Engineer: The target is a DUF7455 domain-containing protein from Actinomycetota: MAQTLLASTYLGALDRCDRCGAQAYVRAVLAAGELLFCAHHGREYGEKLSRDALLVEDNSSVLRSSSGSAAA

The starting nanobody, numbered sequentially along its chain, is: QVQLVETGGGSVQAGDSLTLSCAASERLSSFYVMGWYRQVPGKEREPVAALLLSDGATNYADSVEGRFTISRDNAKNTMYLRMSSLKPEDTAVYYCAAFRRIGSRVSAPYWGQGTQVTVSS

Modelled complex:
């Protein structure tokens, strides 16, 4: 799928990255079900998720705007 | 029990159009996201188009962008995939899928039985 949407659904402190356990900011809806990712793993898997997921919701931009801790 | 039934598949020539339908046994607004997948024998299902039911946002695979349009008719509980400018590589079994929200999480999908689309050159 070509487009990642901004997250419209709540992800909070209790929602954990399925890869590492950190707070999740990215939701991928896959044929087998959802996976959640922190900003790091969401970026790391981004191309694969964009191809394989029906929908990717990404709210990791809140980290960049709220803290000023820019950048990749 | 959620039931999804695809119709509208068939055999056509390259350049033709087809519209697929996915009739659901309940209101479409009860789902979080619906979409279309397709599968070629020997390969895994791949996503084709997605429709977010809350606001109608859509997303498409790169290979179909500009040729396929996902839509819905809420009164008929039916989602559609309008496929135009069909190519032989669009040949596949097409499945509709629906995902429900369960609390803060998204469910495993409900699947239809699939409908064959065959595009001859």
């Amino acid at each position: 799928m070509a487009q990642t949407l901004l997250a419209s659904t709540y992800l909070g402190a209790l929602d954990r990255c399925d890869r590492c356990g950190a707070q999740a900011y990215v939701r991928a809806v896959l044929a087998a079900g959802e996976l959640l990712f922190c900003a790091h793993h969401g970026r790391e898997y981004g191309e694969k998720l964009s191809r394989d997921a029906l929908l990717v919701e990404d709210n990791s931009s809140v980290l960049r705007s709220s803290s000023g801790s820019a950048a990749a | 029990q959620v039931q999804l039934v695809e119709t509208g598949g068939g055999s056509v020539q390259a350049g033709d159009s087809l519209t697929l339908s996915c009739a659901a046994s309940e209101r479409l607004s009860s789902f979080y996201v619906m979409g279309w997948y397709r599968q070629v024998p020997g390969k895994e299902r791949e996503p084709v188009a997605a429709l977010l039911l809350s606001d109608g946002a859509t997303n498409y695979a790169d290979s179909v962008e500009g040729r396929f349009t996902i839509s819905r008719d809420n009164a008929k509980n039916t989602m559609y995939l309008r496929m135009s400018s069909l190519k032989p590589e669009d040949t596949a079994v097409y499945y509709c899928a629906a995902f429900r929200r369960i609390g803060s999480r998204v469910s495993a999908p409900y699947w239809g039985q699939g409908t064959q689309v065959t595009v001859s050159s």

Analyst: All structures and changes in binding here are computed predictions, not measurements.

Engineer: The first variant makes the binder substitutions p.Gly35Leu, p.Ala50Arg, p.Ala57Pro and p.Arg105Ser. Ala50 rests on target Leu54, while Arg105 forms a salt bridge with target Glu34 and lies against target Leu36. What happens?

Analyst: A large predicted loss, with no reliable bound pose. Plausibly, arginine crowds a hydrophobic contact and serine gives up the salt bridge, but their effects cannot be separated.

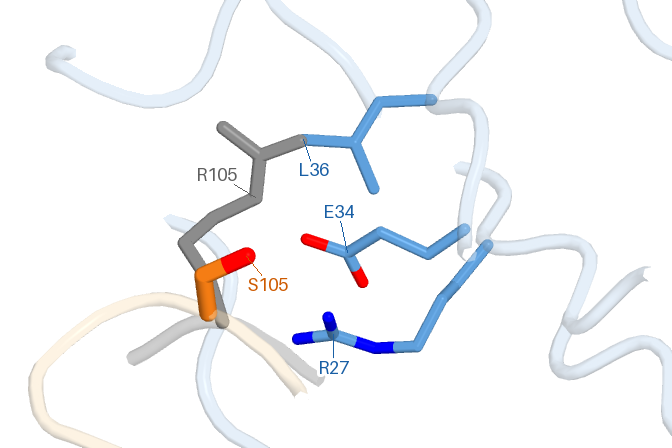
Binder p.Arg105Ser is overlaid on the earlier pose, old side chain gray and new orange, with target Arg27, Glu34 and Leu36 in blue. The close-ups each come from a single predicted structure, whose polar contacts are dashed; the text counts only contacts that most of the models share.

Engineer: What about p.Tyr32Asp, p.Ser104Thr, p.Arg105Lys and p.Ser107Gly? Binder Tyr32 hydrogen-bonds to target Glu57 and touches target Leu55, and Ser104's backbone bonds to target Arg27.

Analyst: They are predicted to impair binding severely, leaving the pose uncertain. Aspartate may repel target Glu57, and lysine keeps arginine's charge but perhaps not its geometry.

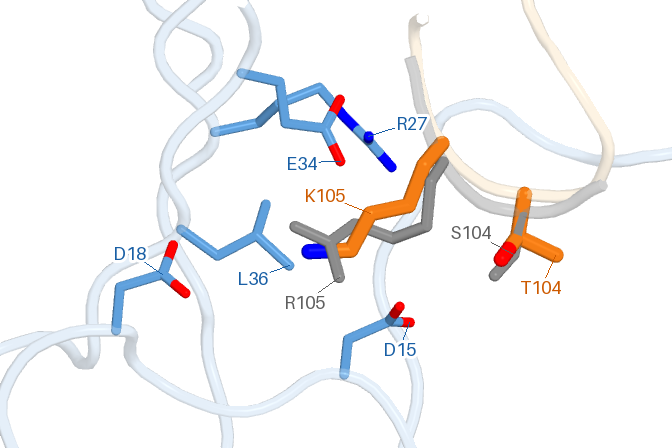
Binder p.Arg105Lys and p.Ser104Thr appear with target Asp15, Arg27, Glu34 and Leu36.

Engineer: And p.Met34Val, p.Leu52Gln, p.Arg101Tyr and p.Pro109Phe? In the binder's CDR3, Arg101 touches target Thr9, and Pro109 touches target Ala31.

Analyst: That is a predicted loss. No dependable pose emerges, so crowding by the new aromatic rings is only a guess.

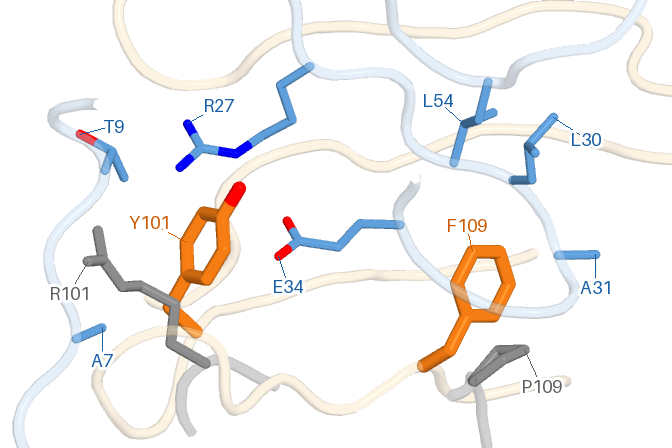
Binder p.Pro109Phe and p.Arg101Tyr appear with target Thr9, Arg27 and Ala31.

Engineer: Next come p.Ala50Val, p.Leu52Asp and p.Phe99Ile. Binder Phe99 lies against target Val29, Leu30 and Leu54, while binder Leu52 grazes target Ser8, Leu55 and Glu57.

Analyst: The predicted loss is large, and the complex is poorly defined. Isoleucine may cover the hydrophobic patch less well than a ring, and aspartate would sit near the target's acidic Glu57.

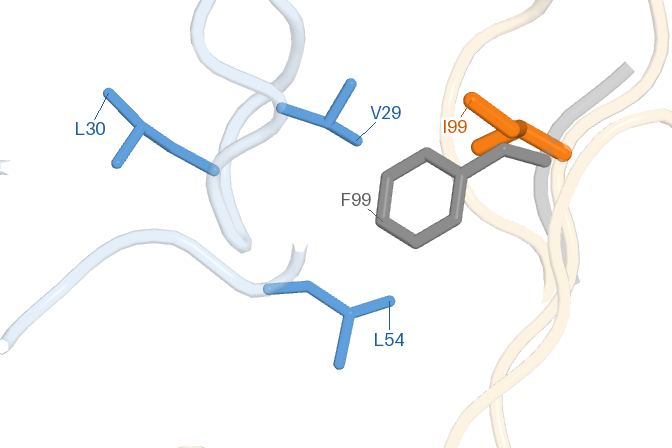
Binder p.Phe99Ile is overlaid on the earlier pose beside target Val29, Leu30 and Leu54.

Engineer: How do p.Val33Phe, p.Ser107Asn and p.Pro109Leu fare? Binder Val33 meets target Leu55, Pro109 meets target Ala31, and Ser107 has no lasting contact.

Analyst: They are predicted to impair binding greatly. The pose is unresolved, but phenylalanine could be too bulky, or losing proline could loosen CDR3.

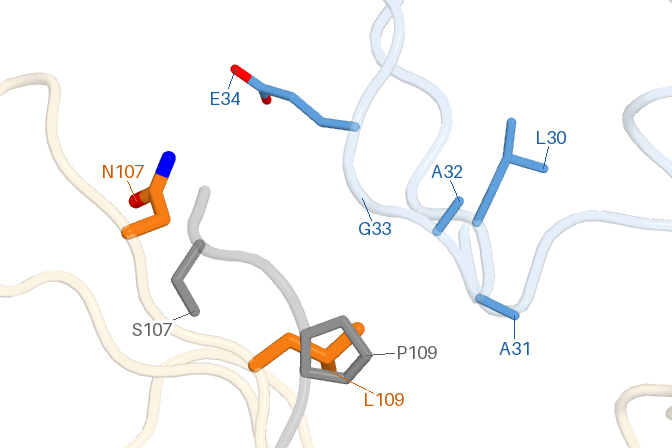
Binder p.Ser107Asn and p.Pro109Leu are overlaid on the earlier pose along target Leu30 to Glu34.

Engineer: What of p.Phe99Tyr, p.Arg100Glu and p.Ser104Thr, all in CDR3? Phe99 covers the target's hydrophobic patch, Arg100 has no regular partner, and Ser104 bonds to target Arg27 through its backbone.

Analyst: A predicted gain makes this the incumbent. Tyr99 still covers target Val29 and Leu54 and adds a hydrogen bond to target Leu30's backbone. Thr104 keeps the backbone bond, touches target Tyr10 and bonds to target Asp15, while Glu100 stays free. Binder Tyr37 also bonds to target Ala31's backbone, though binder Tyr32 and Pro109 lose some packing. The added hydrogen bonds may explain the gain.

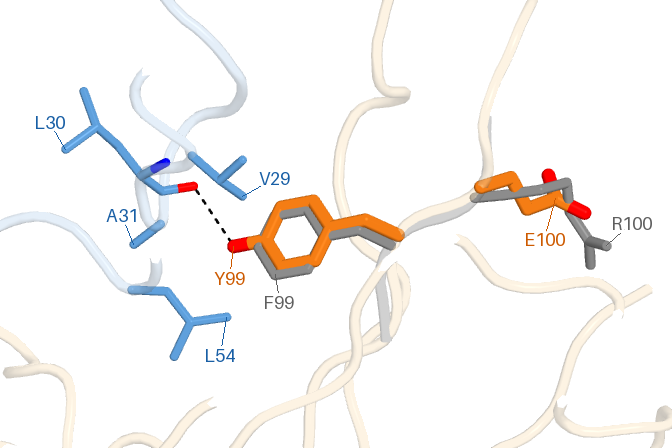
Binder p.Phe99Tyr and p.Arg100Glu appear with target Val29, Leu30, Ala31 and Leu54.

Engineer: On that incumbent, what do p.Tyr32His, p.Leu52Gly and p.Tyr99Trp do? The two tyrosines bond to target Glu57 and the target Leu30 backbone, respectively.

Analyst: They bring a large predicted loss and no trustworthy pose. Both replacement rings are aromatic, but they probably cannot put a donor where tyrosine puts its hydroxyl.

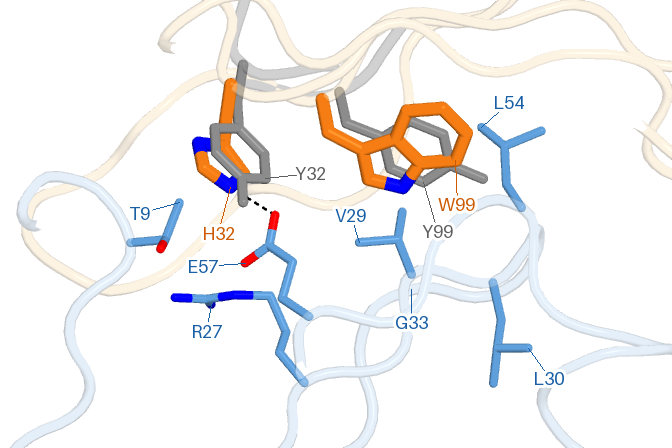
Binder p.Tyr99Trp and p.Tyr32His appear with target Val29, Leu30, Leu54 and Glu57.

Engineer: And p.Val33Leu, p.Ser54Glu and p.Thr104Ser? Binder Val33 touches target Leu55, Ser54 has no steady partner, and Thr104 reaches target Tyr10, Asp15 and Arg27.

Analyst: Predicted binding is essentially unchanged, so the incumbent stays. Leu33 extends to target Val29 and Leu54, and Glu54 brushes target Ser8, but Ser104 retains only its backbone bond. Gains and losses may cancel.

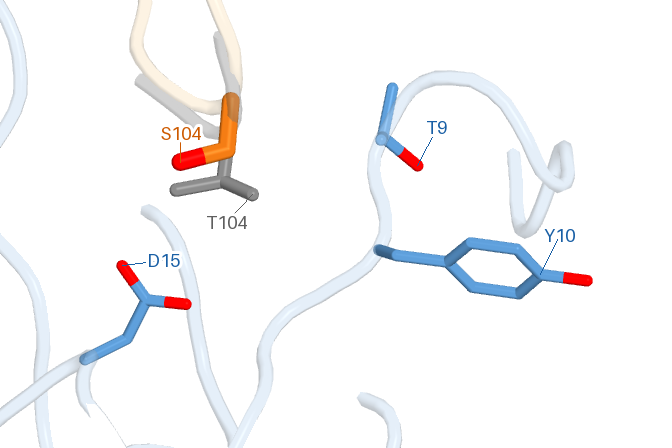
Binder p.Thr104Ser appears with target Thr9, Tyr10 and Asp15.

Engineer: Consider p.Arg105Gln, p.Val106Tyr and p.Pro109Val. Binder Arg105 pairs with target Glu34, while binder Val106 rests on target Arg27 and Glu34, bonding to the latter through its backbone.

Analyst: This variant is predicted to impair binding sharply, and its placement is uncertain. Glutamine cannot form the salt bridge, and tyrosine may not fit valine's space.

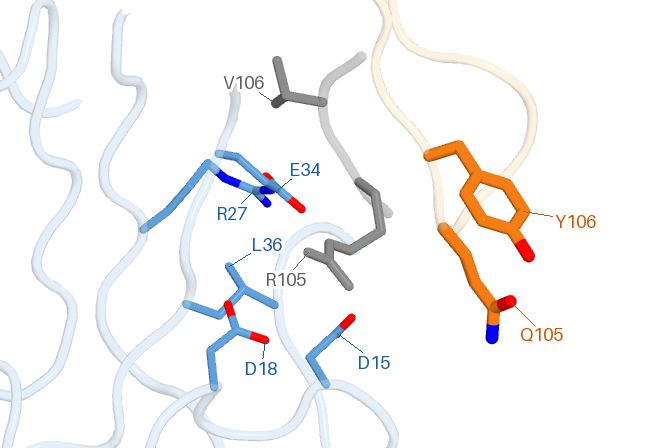
Binder p.Arg105Gln and p.Val106Tyr are overlaid on the earlier pose beside target Arg27, Glu34 and Leu36.

Engineer: What about p.Leu28Ile, p.Ser54Glu and p.Asn59Leu? Binder Leu28 and Ser54 lack lasting contacts, and Asn59, in CDR2, only grazes target Leu54.

Analyst: They are predicted to improve binding, and all three carry forward. Leu59 settles against target Met1, Gln3 and Leu55. Binder Glu54 brushes target Tyr10, and Ile28 stays free. Binder Tyr32 regains target Leu55, and Leu52 picks up target Leu5. Extra nonpolar packing is a likely reason, though no substitution is isolated.

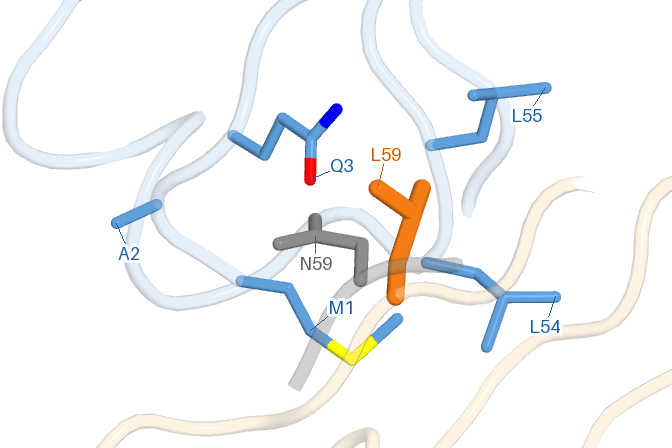
Binder p.Asn59Leu appears with target Met1, Gln3, Leu54 and Leu55.

Engineer: Now take p.Val33Leu, p.Ala57Thr and p.Ala108Gly. Binder Val33 here just skims target Val29 and Leu54, and neither alanine holds a contact.

Analyst: The result is a large predicted loss without a reliable pose. The contacts do not explain it, particularly as binder Leu33 is tolerated in an earlier variant.

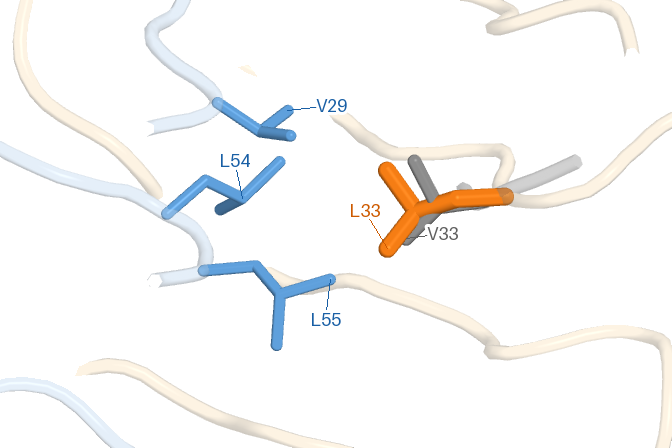
Binder p.Val33Leu appears with target Val29, Leu54 and Leu55.

Engineer: And p.Val33Leu, p.Ala57Thr and p.Ala108Gly together with p.Asp55Asn? Binder Asp55, in CDR2, has no steady contact either.

Analyst: This gives a predicted gain and becomes the incumbent. Leu33 packs against target Val29, Leu54 and Leu55. Binder Thr57 meets target Leu5 and Gly108 skims target Gly33, while binder Leu52 and Leu59 lose some packing. Only p.Asp55Asn separates this from the previous variant, yet Asn55 holds no contact. Removing a negative charge might help indirectly, but the reversal remains unexplained.

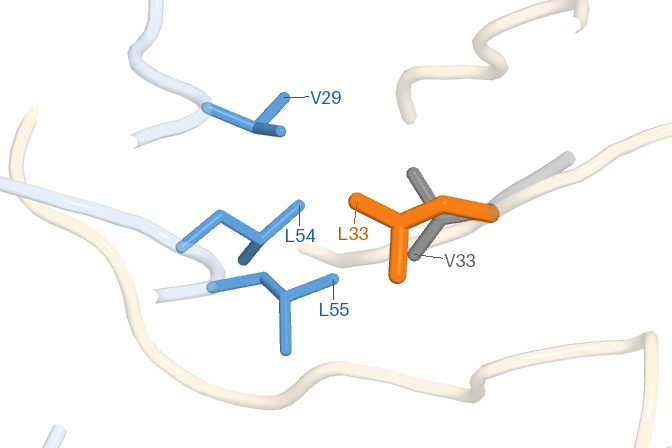
Binder p.Val33Leu is shown beside target Val29, Leu54 and Leu55.

Engineer: What follows from p.Tyr99Arg, p.Arg101Leu and p.Thr104Ile? The old side chains hydrogen-bond to target Leu30, Thr9 and Asp15, respectively.

Analyst: A large predicted loss, with the pose unresolved. Leucine and isoleucine cannot supply those bonds, and arginine probably suits the hydrophobic patch poorly.

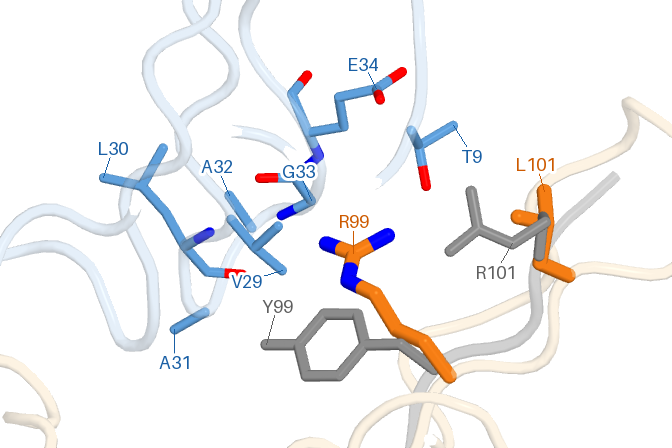
Binder p.Tyr99Arg and p.Arg101Leu are overlaid on the earlier pose beside target Thr9, Val29 and Leu30.

Engineer: How about p.Leu33His, p.Arg101Lys, p.Thr104Ile and p.Val106Ile? Binder Leu33 sits on that patch, Thr104 bonds to target Asp15, and Val106 fits against target Arg27, Val29 and Glu34.

Analyst: They are predicted to impair binding heavily, and no clear complex emerges. Polar histidine on a nonpolar surface and the missing threonine hydroxyl are both plausible causes.

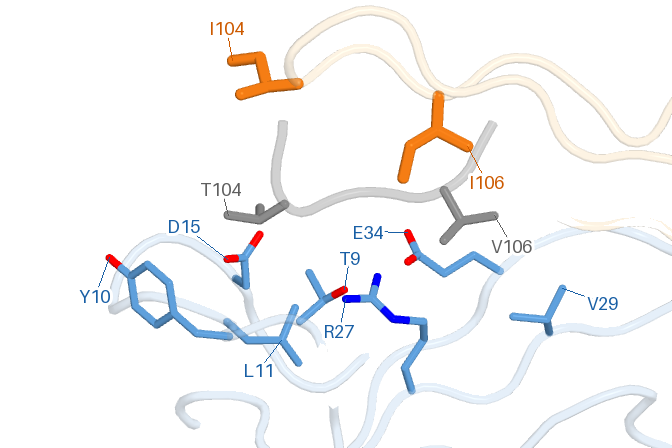
Binder p.Val106Ile and p.Thr104Ile are overlaid on the earlier pose beside target Asp15, Arg27, Val29 and Glu34.

Engineer: Next are p.Tyr32Phe, p.Leu52Met, p.Leu59Asp and p.Arg105Trp. Binder Tyr32 bonds to target Glu57, Leu59 touches target Gln3 and Leu5, and Arg105 now bridges target Asp15 and Glu34.

Analyst: The predicted loss is large, with no dependable placement. It may reflect losing a hydroxyl and the salt bridges while putting charge into a packing site.

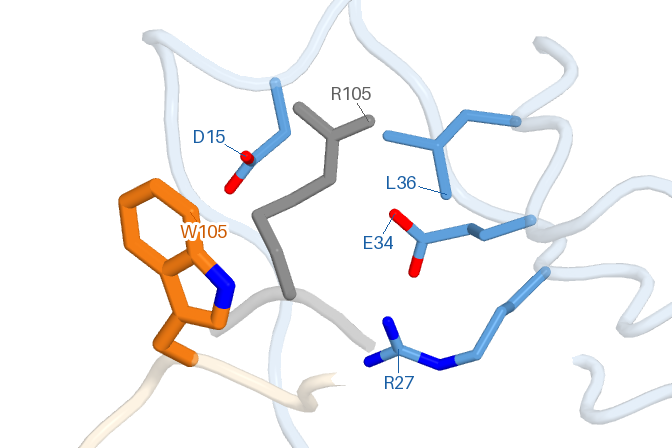
Binder p.Arg105Trp is overlaid on the earlier pose beside target Asp15, Arg27, Glu34 and Leu36.

Engineer: And p.Leu33Arg, p.Ala50Glu, p.Arg101Ile and p.Thr104Val? Binder Leu33 and Ala50 both touch target Leu54, while the other two bond to target Thr9 and Asp15.

Analyst: These are predicted to impair binding severely. The pose is uncertain, but the chemistry looks inverted, with charges at hydrophobic contacts and nonpolar groups at polar ones.

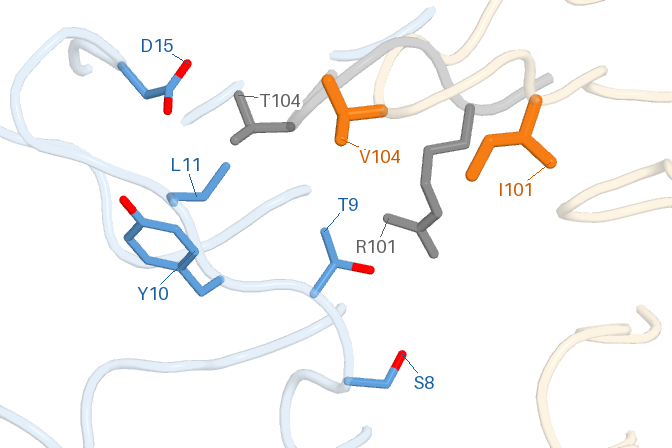
Binder p.Thr104Val and p.Arg101Ile are overlaid on the earlier pose beside target Thr9, Tyr10 and Asp15.

Engineer: What about p.Leu33Met, p.Leu52Ile and p.Val106Lys? Binder Leu33 covers the hydrophobic patch, Leu52 only skims the target, and Val106 adjoins target Arg27, Val29 and Glu34.

Analyst: A large predicted loss follows, without a settled pose. Lysine may be too long for valine's site, and target Arg27 could repel it.

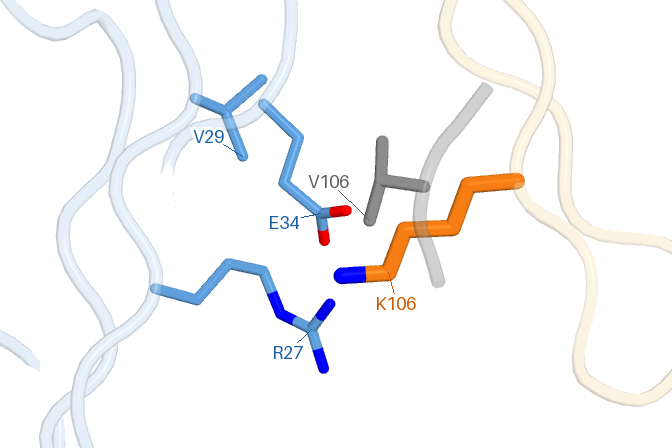
Binder p.Val106Lys is overlaid on the earlier pose beside target Arg27, Val29 and Glu34.

Engineer: And p.Val106Lys with p.Glu54Gln and p.Pro109Tyr? Binder Glu54 hydrogen-bonds to target Ser8, and Pro109 rests on target Ala31.

Analyst: The combination is predicted to impair binding greatly. Tyr109 reaches target Val29 and Ala31, but binder Gln54 and Lys106 hold no contacts. Binder Tyr99 trades target Leu30 and Leu54 for a bond to target Glu34, and Thr104 loses target Asp15. This suggests a displaced CDR3, which new packing on target Leu55 does not offset.

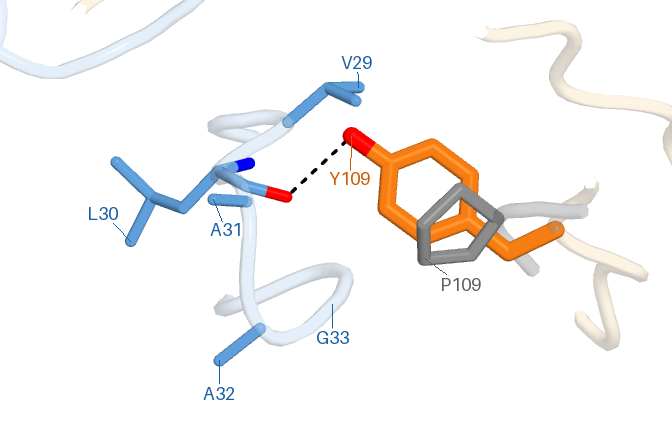
Binder p.Pro109Tyr appears with target Val29 to Gly33.

Engineer: Which design is best overall?

Analyst: The incumbent, a large predicted gain over the start, with a confidently modelled interface. It carries p.Leu28Ile, p.Val33Leu, p.Ser54Glu, p.Asp55Asn, p.Ala57Thr, p.Asn59Leu, p.Phe99Tyr, p.Arg100Glu, p.Ser104Thr and p.Ala108Gly.

Its sequence is: QVQLVETGGGSVQAGDSLTLSCAASERISSFYLMGWYRQVPGKEREPVAALLLENGTTLYADSVEGRFTISRDNAKNTMYLRMSSLKPEDTAVYYCAAYERIGTRVSGPYWGQGTQVTVSS

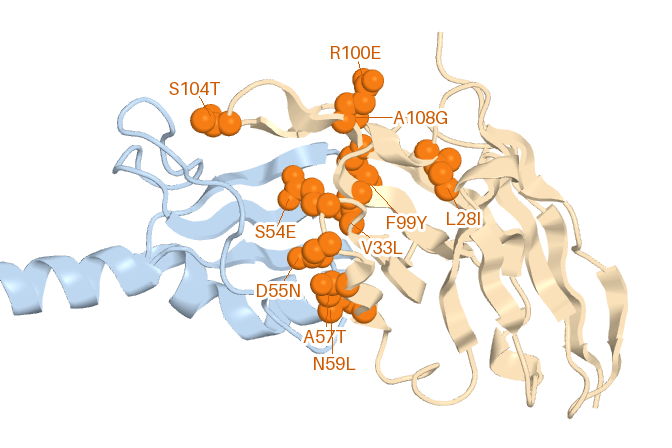
The whole complex shows the target in pale blue and the binder in pale orange, with substituted side chains as orange spheres.

Engineer: What does this target want from a binder?

Analyst: The predictions favor uncharged cover for target Val29, Leu54 and Leu55, supplied by binder Leu33, a small Ala50, and Tyr32 and Tyr99, whose hydroxyls can also bond to target Glu57 and the target Leu30 backbone. The binder's framework Tyr37, Pro47 and Trp111 extend that surface, while its Thr57 and Leu59 pack near the target's N-terminus.

In CDR3, they favor Arg101 bonding to target Thr9, a small hydroxyl side chain at 104 near target Asp15, Arg105 pairing with target Asp15 and Glu34, and a compact Val106 and Pro109. They disfavor charges at packing sites, bulky replacements at binder 106 and 109, and stripping those polar groups. Because substitutions come in groups, these preferences are inferences, and binder position 55 shows that a residue without contacts can still sway predicted binding.